# Tracing antibody mutations against a ribonuclease P protein

The target was the ribonuclease P protein component from Chloroflexota, or possibly one domain of it: MKKELRIRKPLDFSHVYTNGRSWVNGLLVLKALHVDNSHESRFGFTVARRTGNTVVRNTVKRRLRESVRHTLVKDGWDMIFVARQKAAVVSYQELRDAVQSILSKANLLTIDRQEKT

The starting binder was an antibody Fv, numbered sequentially along each chain: VH: EVQLQESGPSLVKPSQTLSLTCSVTGDSINNKAWSWIRKFPGNKLEYMGYIFYFGLAFYHPSLKSRISITRDTSKNQYYLQLNSVTTEDTATYYCASSLLSVWGAGTTVTVSS VL: DIVLTQSPATLSVTPGDSVSLSCRASQSVEYDLHWYQQKSHESPRLLIKYEDELNSGIPSRFSGSGSGTDFTLSINSVETEDFGMYFCQQDESWLLTFGGGTKLEIK

Predicted starting complex, target first:
Amino acid sequence: MKKELRIRKPLDFSHVYTNGRSWVNGLLVLKALHVDNSHESRFGFTVARRTGNTVVRNTVKRRLRESVRHTLVKDGWDMIFVARQKAAVVSYQELRDAVQSILSKANLLTIDRQEKT
Amino acid sequence: EVQLQESGPSLVKPSQTLSLTCSVTGDSINNKAWSWIRKFPGNKLEYMGYIFYFGLAFYHPSLKSRISITRDTSKNQYYLQLNSVTTEDTATYYCASSLLSVWGAGTTVTVSS
Amino acid sequence: DIVLTQSPATLSVTPGDSVSLSCRASQSVEYDLHWYQQKSHESPRLLIKYEDELNSGIPSRFSGSGSGTDFTLSINSVETEDFGMYFCQQDESWLLTFGGGTKLEIK
């Protein structure tokens, strides 16, 4: 496997929060900003403070990161995934399904250009 | 198919500890959170708490001093313990899956002298 | 705590009627509002999740609608098996709360 690229600079996080678009579902908030088609997409992960204690929030963040790592996404974007508090009570498969769903809603899933109907 | 079944005493004396078991079939209790809810006479529902990661539990603040939720993953069971009960704890107790999508049949517990 | 107020407390109808049940939240719960049915001697059954999503296996005569604080459960052409209690529930916060219920009974 190849490791996903992470948003590292505080300014880059701030740009996504300030200038990006938002999508929401039952488990997640996605904030995403188009950067440049020539860049690999980068990812940020946060967990809502009211989700639980530090142990719970760290576990949820890890599961969220793994769910995104297994999902094919478009390049050229900075994407921040925010886990909502219900993310702490669902199965890993439910969390993976929520990641797929919110990315589909945002039209950020990779669509095979060779795909035939 | 996920099924939940509560078990335990139907009568408990005031000041004693109420202990209930939820037996789960069709899913592993390691896979998601599992909850306890109770329904009082008069149809008032109260969420009591849940158990999930590493056996960590979360409780409604009004019960926090008296409640314990635990589990035994080898038996695929989880448990409710409510200390120092009063007649106000008389209710039907339910176990339920995460997001309350599947409920057990419920067990009625009366707290009386 | 977020208080959910259901109205009416009791609704008496004839099978075949269409009805609407109201749930009002004391503050916005966004779309984190769910509906349950509880018949006599049965456990609660999830009908509608997230305002308007019909749960798997629930008849299409049930539907949900609403916004932030005001929510409605609708039953088109009530059947005899629909009589019982109906509860709304929010989980916008981890301190989950339920409404007081609406009893749907035969006229």

The site had two chemical faces. Heavy-chain aromatics surrounded the target's hydrophobic V55, V56, A88, V89 and V90, while light-chain acids paired with its basic R50, R84 and K86, near V24 and G26. All structures and effects on binding were computed from a model of the interface, never measured. Each round was compared with the template, the best design up to that point.

## Round 1: heavy-chain F to Q at position 54, light-chain E to W at position 92

This pair was predicted to weaken binding, and the template stayed. F54 had packed on the target's V55, and E92 had formed a salt bridge with its R50. The mutant could not be placed reliably, so neither loss could be singled out.

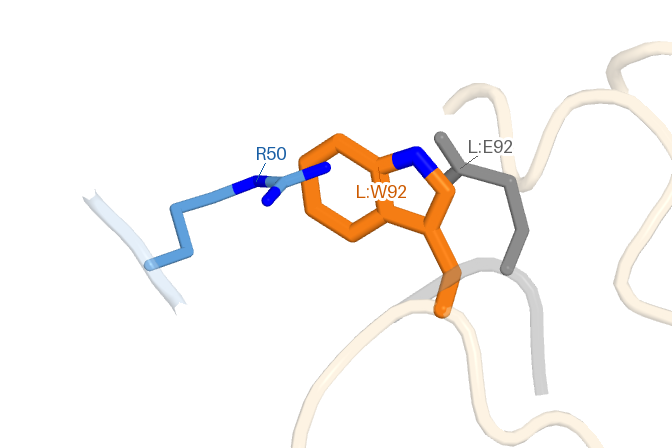
Light-chain E to W at position 92 near target R50, with the old side chain gray, the new one orange and target residues blue. The close-ups each come from a single predicted structure, whose polar contacts are dashed; the text counts only contacts that most of the models share.

## Round 2: light-chain Y to I at position 31 and D to S at position 91

The calculation disfavored these mutations. Y31 had lain against the target's V24 and R84, hydrogen bonding to the latter, and D91 had paired with K86. The new arrangement was uncertain, but serine cannot supply aspartate's charge.

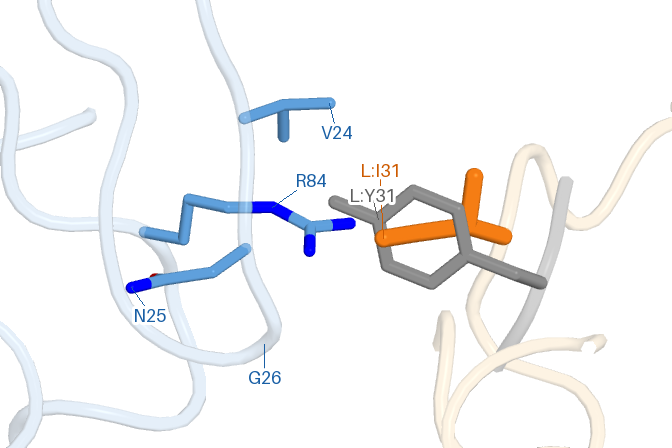
Light-chain Y to I at position 31, with target V24, G26 and R84.

## Round 3: heavy-chain F to L at position 58, light-chain W to S at position 94

The design came out far behind in the prediction. F58 had rested on the target's V56 and W94 on its Q85. Removing both aromatics plausibly cost packing surface, although no dependable structure emerged to show it.

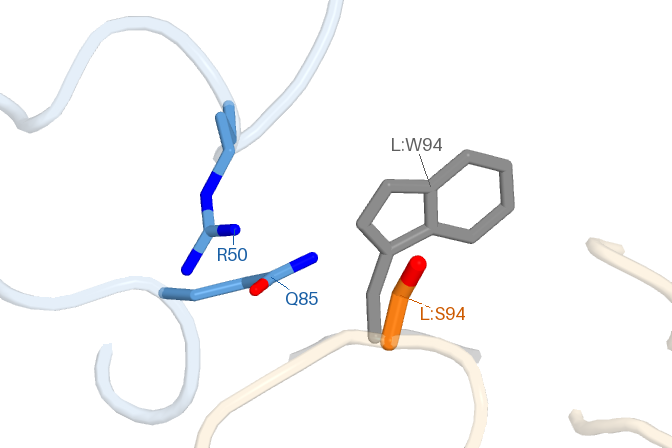
Light-chain W to S at position 94, with target R50 and Q85.

## Round 4: heavy-chain Y to D at position 50 and Y to I at position 53

This variant ranked worse in the calculation, and its position on the target was unresolved. Y50 had covered the target's V89, while Y53 had packed on T59 and R63 and hydrogen bonded to R63. Aspartate probably made a poor neighbor for valine, and isoleucine lacks tyrosine's hydroxyl.

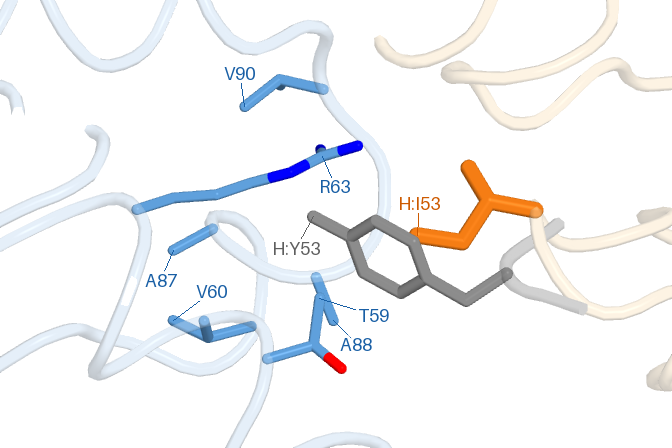
Heavy-chain Y to I at position 53, with target T59 and R63.

## Round 5: light-chain E to W at position 30 and E to V at position 92

Predicted to bind better, this design became the template. The glutamates' salt bridges to the target's R84 and R50 gave way to glancing contacts, W30 with V24 and R84 and V92 with R84. Light-chain Y31 gained a hydrogen bond to the target's G26 backbone. These contacts hardly explained the gain, but both bridges were apparently dispensable.

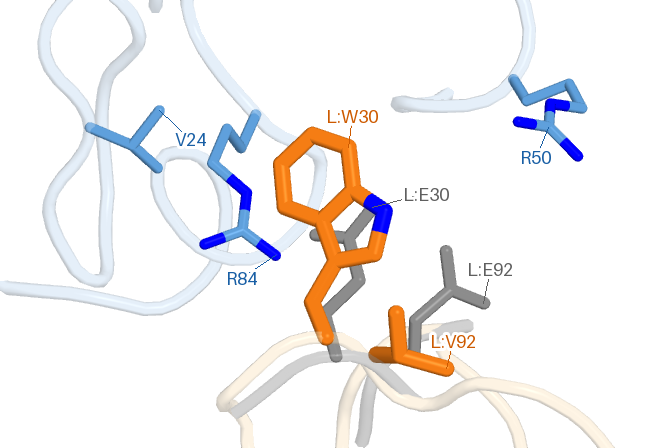
Light-chain E to W at position 30 and E to V at position 92, with target V24, R50 and R84.

## Round 6: heavy-chain L to G at position 100, light-chain Y to I at position 31

Binding was predicted to weaken greatly, and the template stood. Y31 had packed on the target's V24 and N25 and hydrogen bonded to the backbone of N25 and G26. L100 had made no lasting target contact, but glycine may have loosened CDR-H3. No trustworthy complex was obtained.

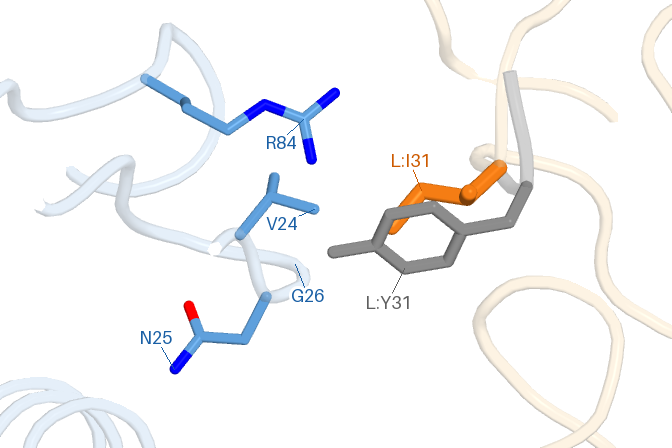
Light-chain Y to I at position 31, with target V24, N25 and G26.

## Round 7: light-chain Y to S at position 50 and D to N at position 91

The calculation strongly disfavored this pair. Y50 had rested on the target's G26, and D91 had bridged to K86. The mutant's placement was uncertain, but as in round 2, neutralizing position 91 accompanied a setback, suggesting that its charge mattered.

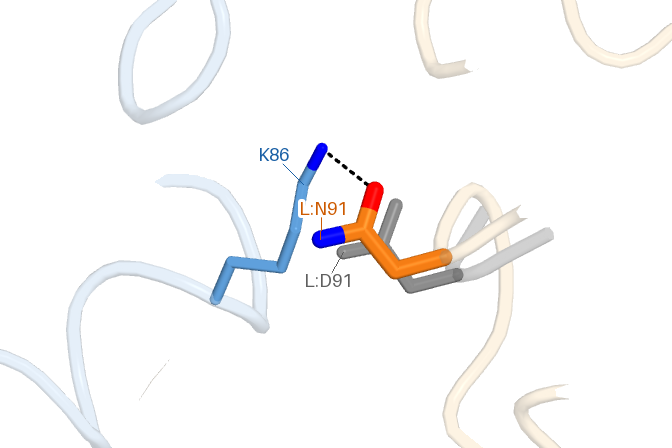
Light-chain D to N at position 91, with target K86.

## Round 8: heavy-chain S to T at position 101, light-chain Y to I at position 31

These mutations came out ahead in the prediction and were carried forward. I31 kept the packing on the target's V24 and N25 without tyrosine's hydrogen bonds, and neither residue at position 101 engaged the target steadily. Light-chain W94 traded a backbone hydrogen bond to Q85 for packing on Q85 and V89, while D91 added one to K86. Isoleucine was thus tolerated, casting suspicion on its partner mutations in rounds 2 and 6.

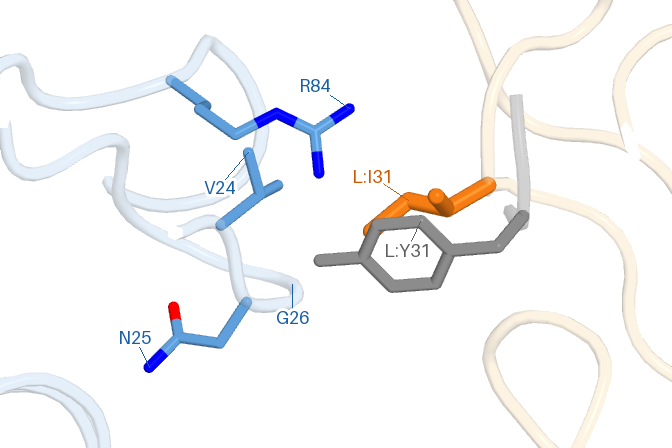
Light-chain Y to I at position 31, with target V24, N25 and G26.

## Round 9: heavy-chain L to R at position 56 and L to Y at position 99

The variant was predicted to bind much worse and was dropped. L99 had nestled against the target's K86, V89 and V90, whereas the larger tyrosine met L27, V90 and E94. R56 lost leucine's faint contact with the target's N53 and V56, and packing by heavy-chain Y53 and F54 was disturbed. Leaving K86 and V89 may have been costly.

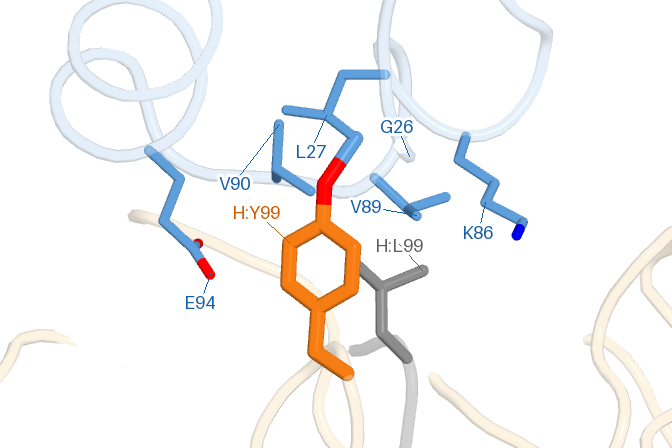
Heavy-chain L to Y at position 99, with target L27, K86, V89, V90 and E94.

## Round 10: light-chain I to F at position 31 and Y to R at position 50

This combination ranked worse in the prediction. F31 packed on the target's V24 and N25 as isoleucine had. R50 of the light chain retained tyrosine's contact with G26 but brought positive charge close to R84 and K86, a likely source of repulsion. Light-chain W94 also lost its packing on Q85 and V89.

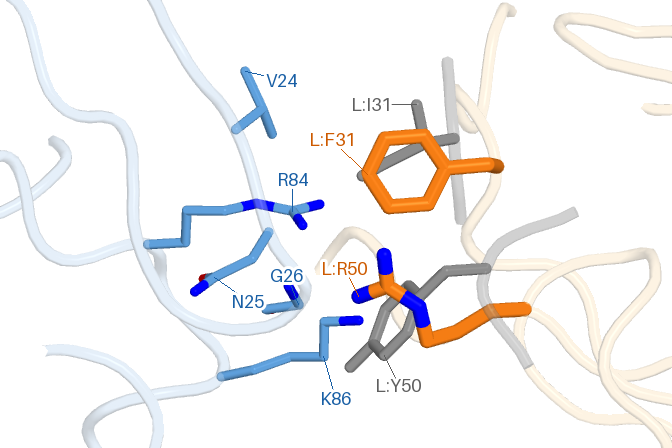
Light-chain I to F at position 31 and Y to R at position 50, with target V24, N25, G26, R84 and K86.

## Round 11: light-chain Y to D at position 50

This single mutation was predicted to strengthen binding and entered the template. Tyrosine had packed on the target's G26 and K86, which aspartate only grazed. Light-chain W94 gained packing on K86, while D91 lost its backbone hydrogen bond there. No new salt bridge appeared, so the benefit may have come from general attraction to the basic patch.

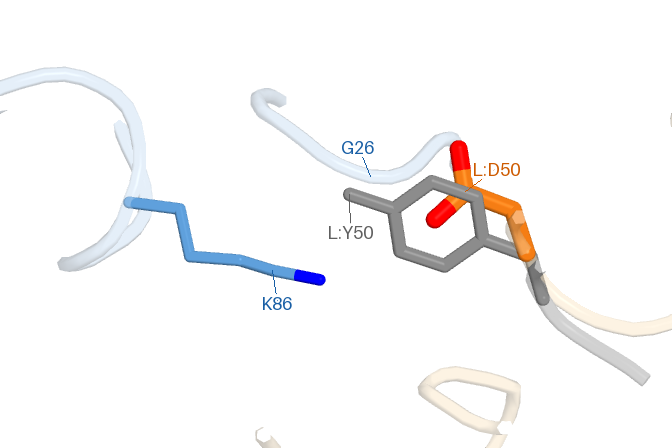
Light-chain Y to D at position 50, with target G26 and K86.

## Round 12: heavy-chain N to Y at position 31

Predicted binding was essentially unchanged, and asparagine was retained. Both side chains merely brushed the target's V90 and S91, so the ring apparently found little to cover. Heavy-chain F52 lost contact with A88.

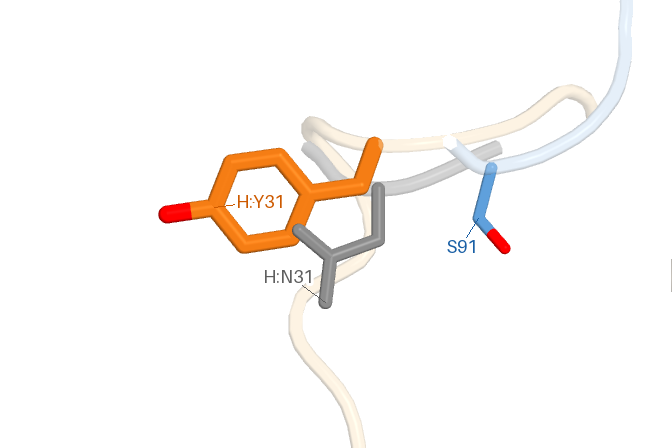
Heavy-chain N to Y at position 31, with target S91.

## Round 13: light-chain W to H at position 30 and D to R at position 50

The prediction put this design far behind the template. W30 had by then settled on the target's V24 and R84, contacts that histidine did not keep. Arginine, like aspartate, only skimmed G26, and light-chain I31 and W94 also lost packing. A smaller ring and a reversed charge could both have contributed.

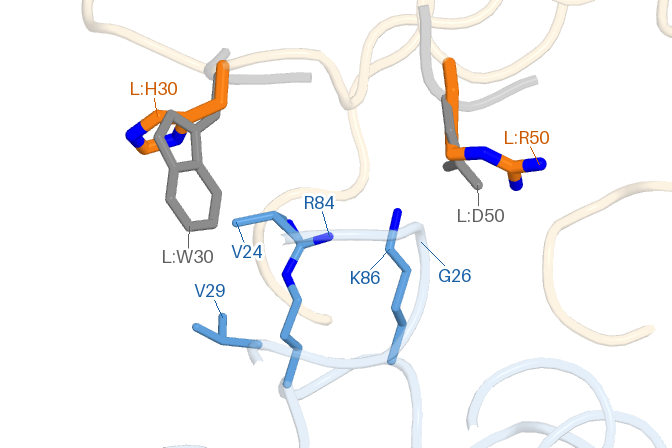
Light-chain W to H at position 30 and D to R at position 50, with target V24, G26, R84 and K86.

## Round 14: heavy-chain S to A at position 98, light-chain L to M at position 96

The calculation favored this pair, which formed the new template. A98 still packed on the target's V89 but gave up serine's hydrogen bond to its backbone. Position 96 made no persistent target contact before or after. Heavy-chain L56 gained packing on the target's V56, while F52 left A88. A more hydrophobic surround may have suited V89, though neither mutation was tested alone.

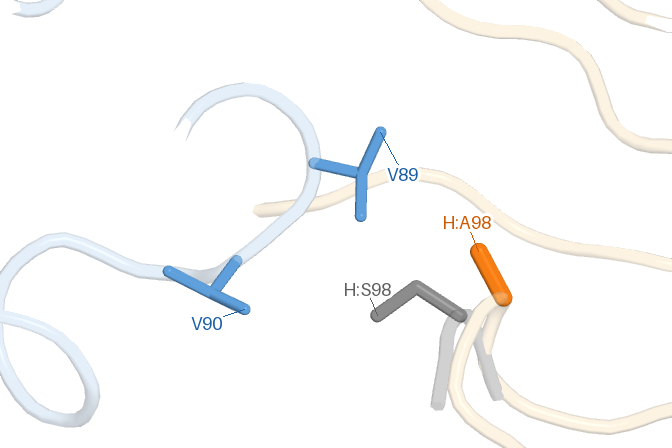
Heavy-chain S to A at position 98, with target V89 and V90.

## Round 15: light-chain H to D at position 34 and W to Y at position 94

These mutations were predicted to weaken binding sharply. W94 had spanned the target's Q85, K86 and V89, but tyrosine only grazed Q85, and D34 lost histidine's slight contact with K86. Heavy-chain L56 also left V56 and A88. A new salt bridge between light-chain D50 and K86 apparently could not compensate.

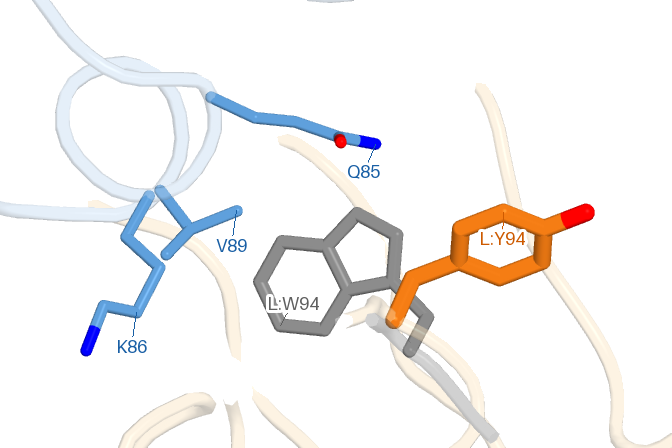
Light-chain W to Y at position 94, with target Q85, K86 and V89.

## Round 16: light-chain D to Y at position 50 and V to N at position 92

The variant ranked worse in the calculation and was set aside. D50 had come to hydrogen bond with the target's G26 backbone, whereas tyrosine only packed there. Neither residue at position 92 held a steady contact, while heavy-chain L56 and light-chain W94 lost packing. The result agreed with the preference for aspartate in round 11.

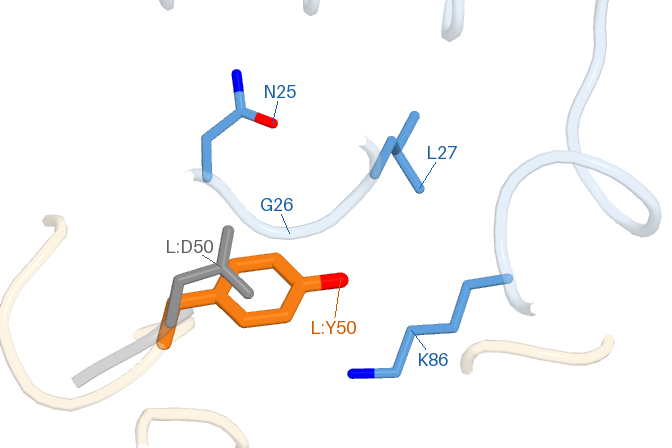
Light-chain D to Y at position 50, with target G26 and K86.

## The resulting design

The best design came from round 14. It carried heavy-chain A98 and T101 with light-chain W30, I31, D50, V92 and M96, and was predicted to bind far better than the start, through a confidently modelled interface.

Its sequence was: VH: EVQLQESGPSLVKPSQTLSLTCSVTGDSINNKAWSWIRKFPGNKLEYMGYIFYFGLAFYHPSLKSRISITRDTSKNQYYLQLNSVTTEDTATYYCASALLTVWGAGTTVTVSS VL: DIVLTQSPATLSVTPGDSVSLSCRASQSVWIDLHWYQQKSHESPRLLIKDEDELNSGIPSRFSGSGSGTDFTLSINSVETEDFGMYFCQQDVSWLMTFGGGTKLEIK

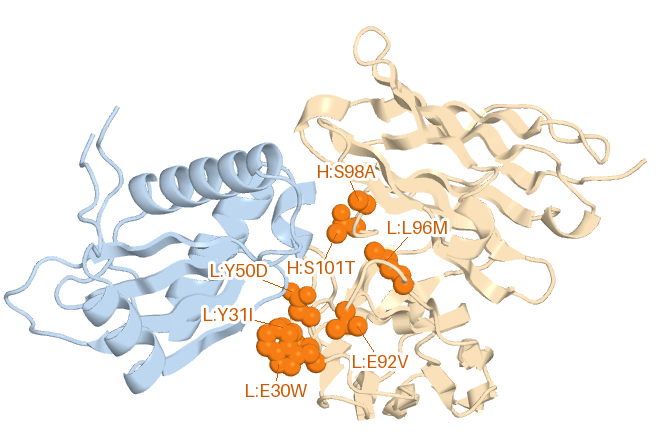
The final complex, with the target pale blue, the binder pale orange and side chains that differ from the start as orange spheres.

## What the target wanted from a binder

The predictions favored hydrophobic enclosure of the target's V89 by heavy-chain A33, Y50, F52, A98 and L99 and light-chain W94, with A33 also making a backbone hydrogen bond. Heavy-chain F54 and L56 covered the target's V55 and V56, and K32 paired with its E94. Light-chain W30 and I31 supplied nonpolar cover for V24.

Around the target's R84 and K86, the calculation favored acids: light-chain D32 and D91 formed salt bridges, and D50 hydrogen bonded to nearby G26. The starting bridges from light-chain positions 30 and 92 were expendable.

Disfavored designs included those with arginine at light-chain position 50, a neutral residue at 91 or a smaller side chain than tryptophan at 94, and those with tyrosine at heavy-chain position 99 or glycine at 100. Each came with a second mutation, so these cautions were less certain than the isolated preference for aspartate over tyrosine at light-chain position 50.